The target was a BlaI/MecI/CopY family transcriptional regulator.

Target sequence: MPEDIDELKKFENLSEMETKVIKILEEHKGKALDFIEMVEVYYKWDHQEVGSIKKFLKIFSGRLALSYVLDRLVVKNRIKKMISKGKVFYYLE

Starting minibinder sequence: DNEMKAKLYQIAKELIEVSDLIEKEDFEEFKKHANEMNRLLDDYQNVVAMLALDPGNEGLLRERASLERRMQETYDKIYTAKERIMRKAALH

Here is the predicted structure of the unmutated complex.
Amino acid sequence: MPEDIDELKKFENLSEMETKVIKILEEHKGKALDFIEMVEVYYKWDHQEVGSIKKFLKIFSGRLALSYVLDRLVVKNRIKKMISKGKVFYYLE
Amino acid sequence: DNEMKAKLYQIAKELIEVSDLIEKEDFEEFKKHANEMNRLLDDYQNVVAMLALDPGNEGLLRERASLERRMQETYDKIYTAKERIMRKAALH
């Protein structure tokens, strides 16, 4: 399917993970997600998980990767964070 | 903090590669410490962010120091559990 040039430019030079985070926050425009909520929405899943060693390890590494990606996007000024109720929340302005 | 996250990520990747060889008892030990680290990292992130807004808060400074110590202790246990798994995997 052909891609919208404006969308391609919008996400130019972002990783697939970074692009997905921004799309998630766009879907929640006007709201903010804490880290746990971001993990749950990003990976879409995981209270349905089948308990396995490999599955746990992928989730554990996935949380670490997402934490890094969120920090990178904040440094790049592509997303914002705020502190409320003793927690960090992520959002788009 | 990013250095510790990178080390933890690498540990997980190493264990994924031998996941079929991991004994259940050894995995449960690893899982216990990994779950504790998840909680510590979440708490740490929040304390650091609150300190950015209130840098002289002595309660938060003490909490950050306590979390850093506990994260290092938990990391050492994760590393030890990983090394035991890798040694057993290498015997196969």

Every structure described here was computed, and the binding outcomes were predicted from those models rather than measured.

## Candidate 1: position 49

The change p.Ala49Trp, in binder helix 2, underperformed the starting sequence in silico. Like alanine, tryptophan rested against target Ile83, so the extra bulk found no new partner, while binder Asn38 lost its packing against target Arg63.

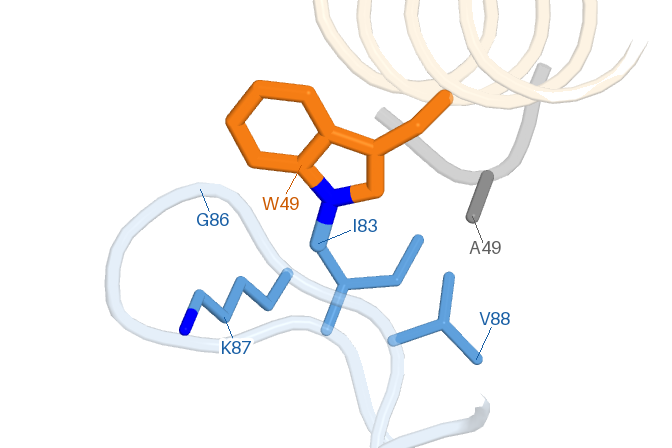
The p.Ala49Trp change, with the old side chain in gray, the new one in orange, and target Ile83, Gly86, Lys87 and Val88 in blue. The close-ups each come from a single predicted structure, whose polar contacts are dashed; only those that persist from model to model count as bonds in the text.

## Candidate 2: position 45

In helix 2, p.Gln45Arg was predicted to be helpful, and this candidate became the parent sequence. Glutamine had touched target Val88 and hydrogen-bonded to target Tyr90. Arginine gave up that bond but kept Val88 and reached target Phe35, suggesting that its longer side chain usefully spanned the target's strand and helix.

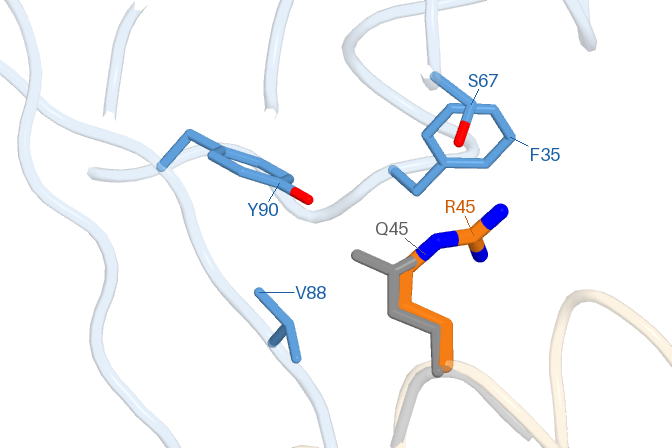
The p.Gln45Arg change among target Phe35, Ser67, Val88 and Tyr90.

## Candidate 3: positions 30 and 49

The helix 2 pair p.Phe30Tyr + p.Ala49Tyr underperformed the parent sequence in silico. Binder residue 30 stayed against target Phe56 and Leu57. Binder Tyr49 spread beyond target Ile83 to Lys81, Met82 and Val88, and hydrogen-bonded to the Lys81 backbone. However, binder Leu8 left target Phe60 and binder Asn46 left target Gly86, so the local gains may have cost fit elsewhere.

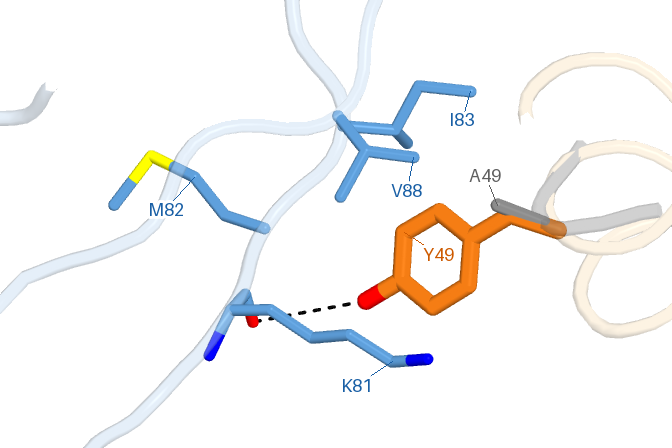
The p.Ala49Tyr change beside target Lys81, Met82, Ile83 and Val88.

## Candidate 4: positions 9 and 49

Combining p.Tyr9Asn + p.Ala49Trp was predicted to be very harmful. In helix 1, binder Tyr9 had lain against target Ser61 and Leu64, whereas asparagine offered only a hydrogen bond to Ser61. Binder Trp49 added target Lys81 and Val88 to Ile83, but binder Asn46 again left target Gly86. Losing the tyrosine ring may have compounded the cost of tryptophan.

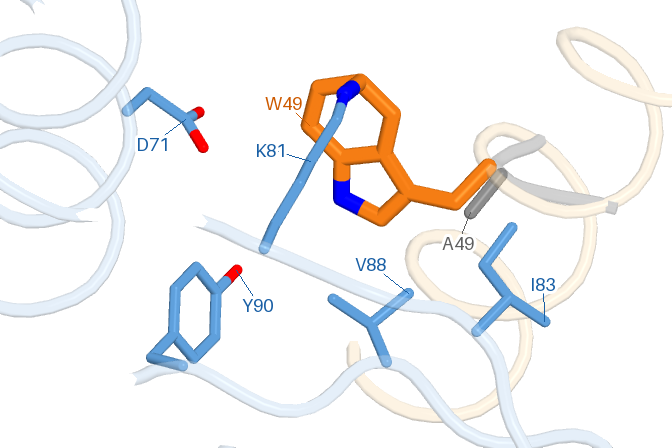
The p.Ala49Trp change with target Asp71, Lys81, Ile83, Val88 and Tyr90.

## Candidate 5: position 46

The change p.Asn46Gly was predicted to be harmless but no improvement, and was not kept. From helix 2, asparagine had touched target Gly86 and Lys87 and hydrogen-bonded to the backbone of target Val88. Glycine only grazed Val88. The contacts did not explain why this loss was tolerated.

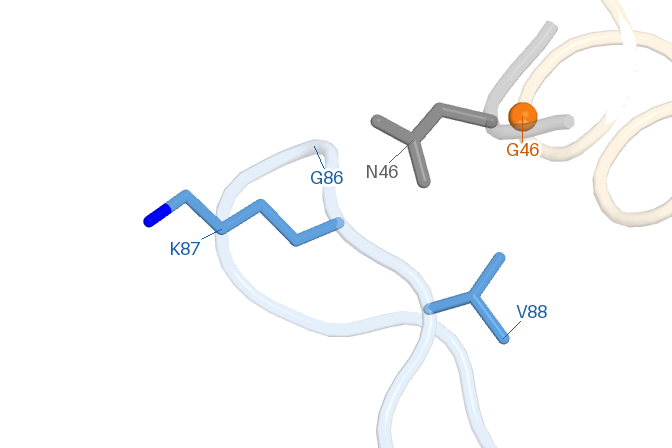
The p.Asn46Gly change near target Gly86, Lys87 and Val88.

## Candidate 6: position 49

On its own, p.Ala49Ile underperformed by a wide margin in silico. Isoleucine touched target Lys81 as well as Ile83, but binder Asn46 lost both target Gly86 and its bond to the target Val88 backbone. Binder Asn38 also stopped packing against target Arg63. A beta-branched side chain is bulky close to the backbone, and may have wedged helix 2 away from the target.

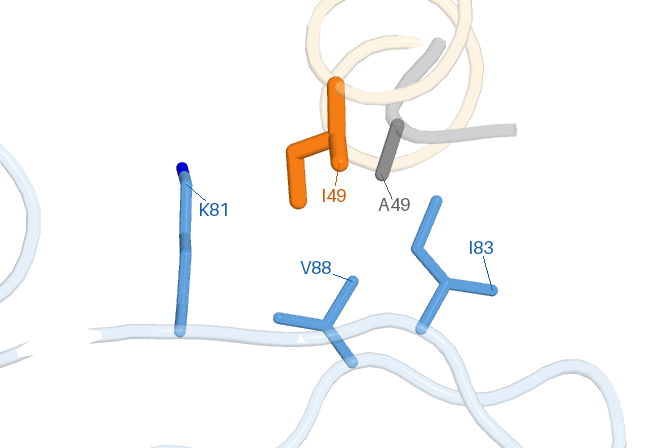
The p.Ala49Ile change with target Lys81, Ile83 and Val88.

## Candidate 7: positions 34 and 42

With p.Ala34Leu + p.Asp42Leu, both in helix 2, the candidate roughly matched the parent sequence in silico and was set aside. Binder Leu34 kept alanine's partners, target Phe56 and Phe60, while binder residue 42 traded a salt bridge with target Arg63 for hydrophobic contact with target Phe35 and Ile36. Binder Arg45 gained polar links to target Ser67 and Asp71, but binder Leu8, Ala12 and Phe30 each lost some packing. Gains and losses may have cancelled.

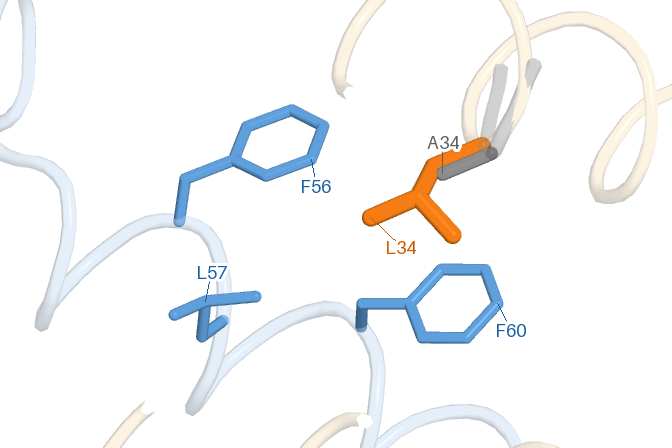
The p.Ala34Leu change beside target Phe56, Leu57 and Phe60.

## Candidate 8: positions 5 and 41

The pair p.Lys5Thr + p.Leu41Val was predicted to be harmless, without displacing the parent sequence. In helix 1, binder Thr5 still touched target Leu64 but lacked lysine's hydrogen bond to target Ser67. Binder Arg45 picked up a bond to that serine, perhaps compensating. In helix 2, binder Leu41 had only brushed target Leu64, and valine made no lasting contact.

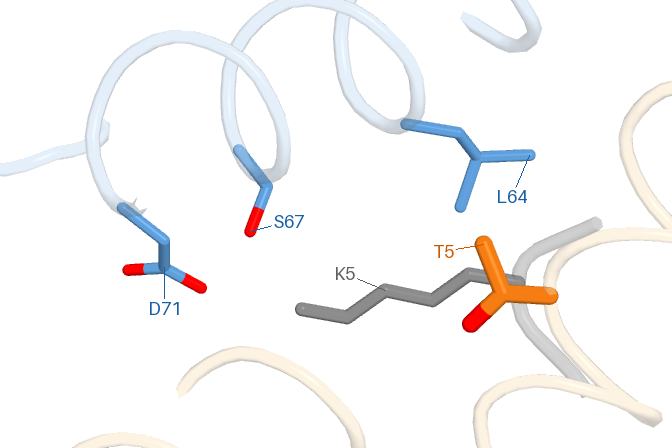
The p.Lys5Thr change near target Leu64, Ser67 and Asp71.

## Candidate 9: positions 34 and 53

Together, the helix 2 changes p.Ala34Met + p.Leu53Lys were predicted to be harmful. Binder Met34 remained on target Phe56 and Phe60, but binder Leu8, Ala12 and Phe30 again lost packing. Binder Leu53 had sat against target Ile83, which the charged lysine scarcely touched. Either change could have been responsible.

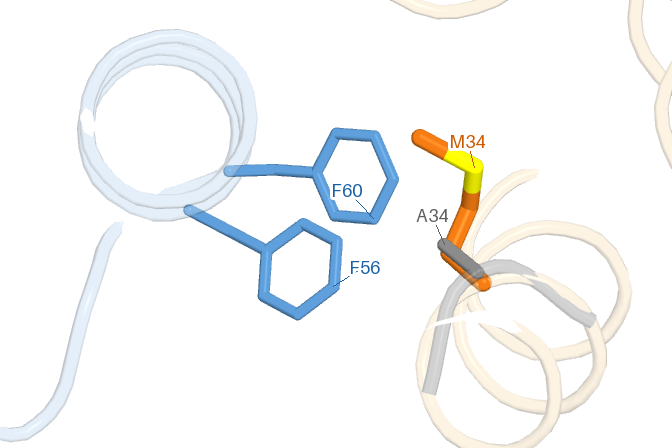
The p.Ala34Met change with target Phe56 and Phe60.

## Candidate 10: positions 38 and 50

In silico, p.Asn38Trp + p.Met50Thr underperformed the parent sequence. In helix 2, binder Asn38 had touched target Phe60 and Arg63 and hydrogen-bonded to the latter. Tryptophan instead lay against target Phe35, Arg63 and Leu64 without that bond, and binder Asp42 lost its salt bridge to Arg63. Binder residue 50 was marginal to target Ile83 and Gly86 before and after, making position 38 the likelier cause, though it was not isolated.

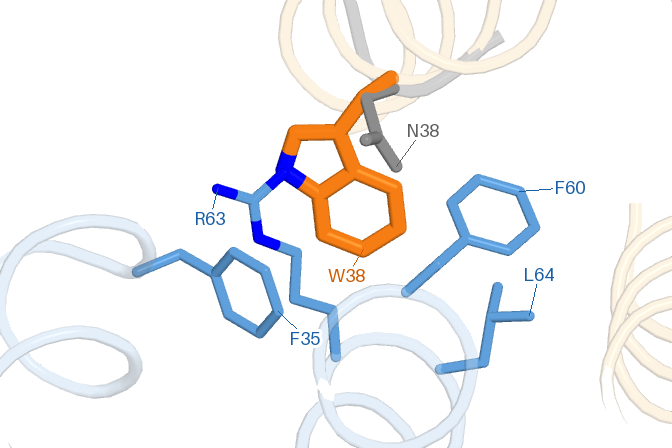
The p.Asn38Trp change among target Phe35, Phe60, Arg63 and Leu64.

## Candidate 11: position 34

The single change p.Ala34Gln was predicted to be harmful. Glutamine still met target Phe56 and Phe60, but binder Phe30 and Asn35 both came off Phe56, and binder Leu8 came off target Leu64. A longer, polar side chain probably suited this aromatic patch poorly and crowded its neighbors.

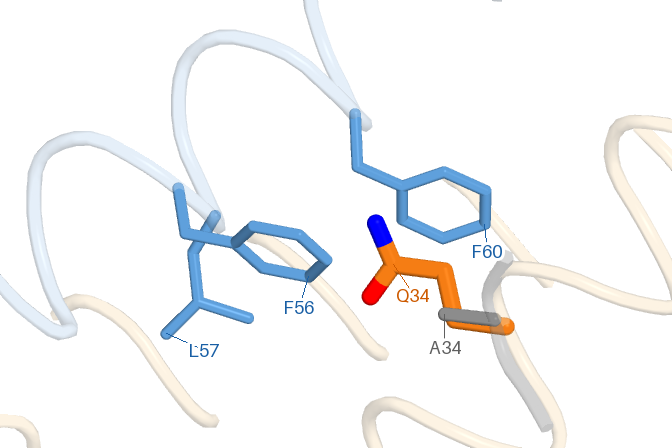
The p.Ala34Gln change beside target Phe56, Leu57 and Phe60.

## Candidate 12: positions 41 and 49

The helix 2 pair p.Leu41Gln + p.Ala49Gly outperformed the parent sequence in silico, and both changes were carried forward with Arg45. Binder Gln41, like leucine, only skimmed target Leu64. Binder Gly49 replaced alanine's packing against target Ile83 with faint contact to Ile83 and Val88. No firm new contact explained the gain. Glycine may have let the helix settle against the target's strands, consistent with the results for larger residues, but neither change was tested alone.

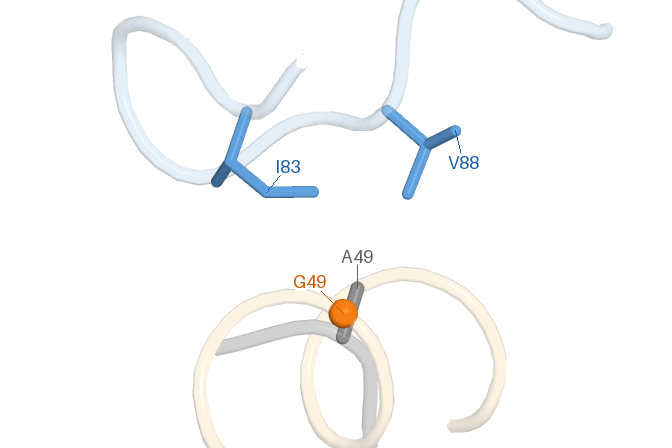
The p.Ala49Gly change near target Ile83 and Val88.

## Candidate 13: positions 34 and 41

Introducing p.Ala34Phe + p.Gln41Trp was predicted to be strongly harmful. Binder Phe34 stayed on target Phe56 and Phe60, and binder Trp41 made fuller contact with target Leu64 than glutamine had. Yet binder Leu8 lost target Phe60 and Leu64, and binder Phe30 lost target Phe56. The added rings seemed to displace existing packing.

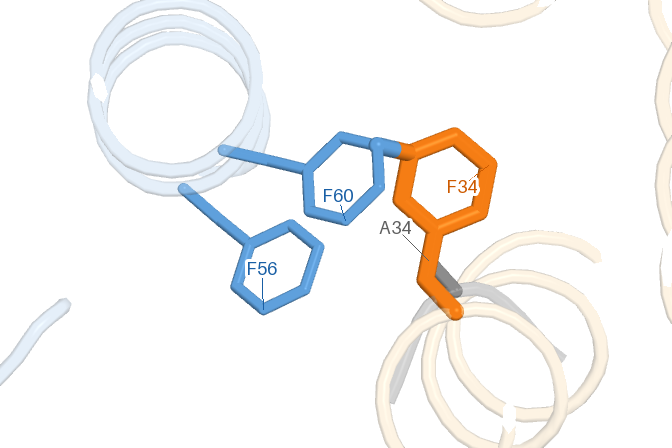
The p.Ala34Phe change with target Phe56 and Phe60.

## Candidate 14: position 41

The p.Gln41Pro candidate severely underperformed in silico. Proline lost glutamine's slight contact with target Leu64, and nearby binder Asn38 and Asp42 both let go of target Arg63. Proline cannot donate a backbone hydrogen bond, so it probably distorted this stretch of helix 2.

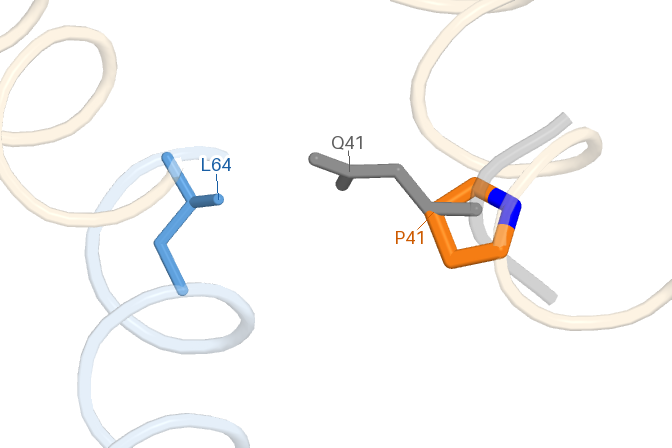
The p.Gln41Pro change beside target Leu64.

## Candidate 15: positions 5 and 45

The prediction for p.Lys5Met + p.Arg45Lys was that it was harmful. Binder Met5 kept target Leu64 but, lacking lysine's amino group, lost the hydrogen bond to target Ser67 and the salt bridge to target Asp71. Binder Lys45 kept target Phe35 and bonded to Ser67, but gave up target Val88. Losses at either position could have mattered.

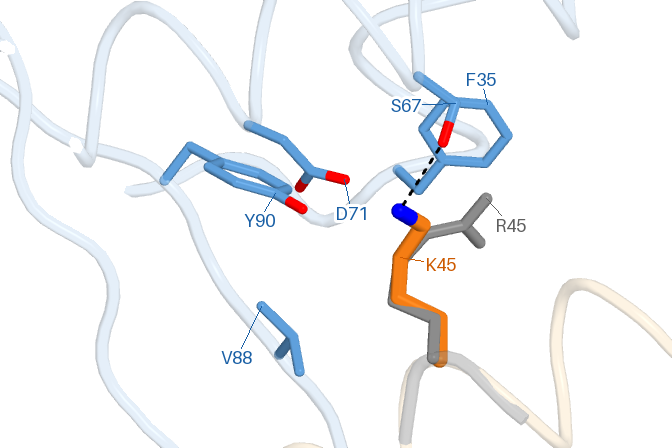
The p.Arg45Lys change among target Phe35, Ser67, Asp71, Val88 and Tyr90.

## Candidate 16: position 22

In the loop between binder helices 1 and 2, p.Ile22Thr was predicted to be harmless, though with no gain to carry forward. Threonine preserved isoleucine's contact with target Ile53, suggesting that a smaller branched side chain sufficed. Binder Ser19 gained target Ile53 and binder Phe27 gained target Leu57, while binder Ile16 lost target Lys58.

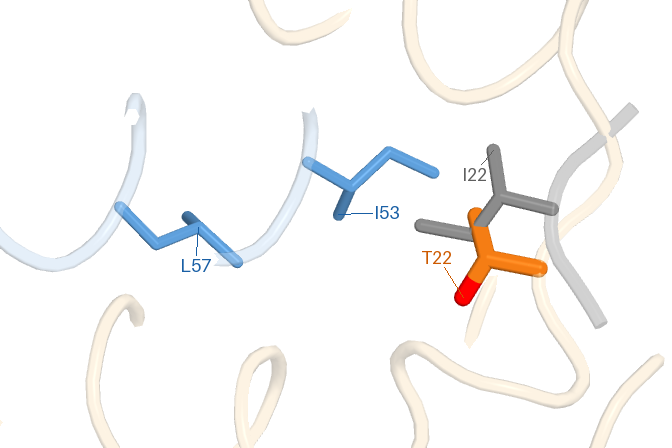
The p.Ile22Thr change near target Ile53 and Leu57.

## Candidate 17: positions 45 and 50

The combination p.Arg45Lys + p.Met50Phe greatly underperformed the parent sequence in silico. Here binder Lys45 kept target Val88, hydrogen-bonded to target Ser67 and formed a salt bridge with target Asp71, but lost target Phe35. Binder Phe50 added target Ile83 to methionine's contact with Gly86, while binder Asn46 came off target Gly86 and Lys87. Lysine's shorter reach and crowding by the ring may both have contributed.

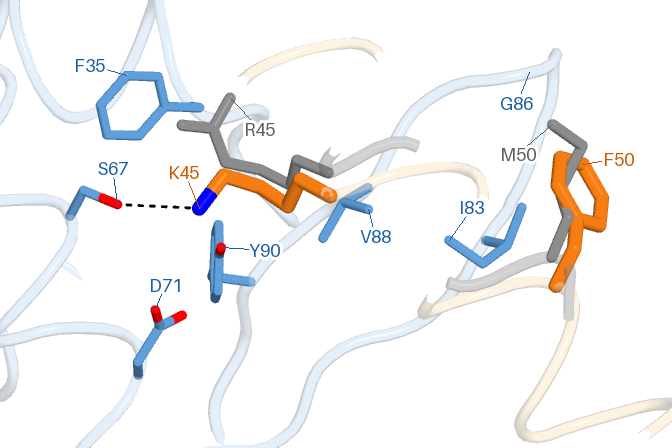
The p.Arg45Lys + p.Met50Phe changes with target Phe35, Ser67, Asp71, Ile83, Gly86, Val88 and Tyr90.

## The resulting design

Candidate 12 was the best overall. It carried p.Leu41Gln + p.Gln45Arg + p.Ala49Gly, far outperformed the starting sequence in silico, and had a confidently predicted interface.

Final sequence: DNEMKAKLYQIAKELIEVSDLIEKEDFEEFKKHANEMNRLQDDYRNVVGMLALDPGNEGLLRERASLERRMQETYDKIYTAKERIMRKAALH

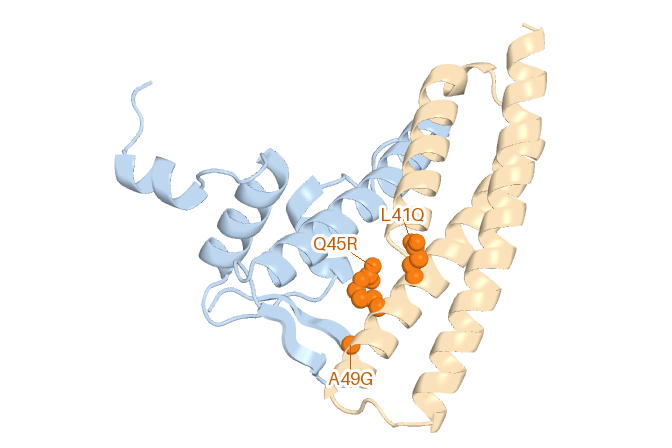
The whole final complex, with the target in pale blue, the binder in pale orange, and side chains that differ from the start as orange spheres.

In the models, the core of the interface was hydrophobic, with binder Leu8, Leu15, Ile16, Phe27, Phe30 and Ala34 covering target Ile53, Phe56, Leu57, Phe60 and Leu64. The predictions favored keeping binder position 34 small. Every candidate with a larger residue there lost neighboring packing, and only leucine, paired with p.Asp42Leu, broke even.

Beside that core, the favored design paired binder Lys5 with target Ser67 and Asp71, and binder Asn38 and Asp42 with target Arg63, although Lys5 and Asp42 were replaceable in some combinations. The clearest predicted preference was for arginine at binder position 45, which spanned target Phe35 and Val88 as neither glutamine nor lysine did.

Opposite target Ile83, the predictions favored minimal bulk at binder position 49, with glycine alongside Gln41 doing best. They tolerated threonine at binder position 22 and glycine at 46. They disfavored aromatic or beta-branched residues at 49, proline at 41, and, more generally, large side chains that gained contacts at their neighbors' expense.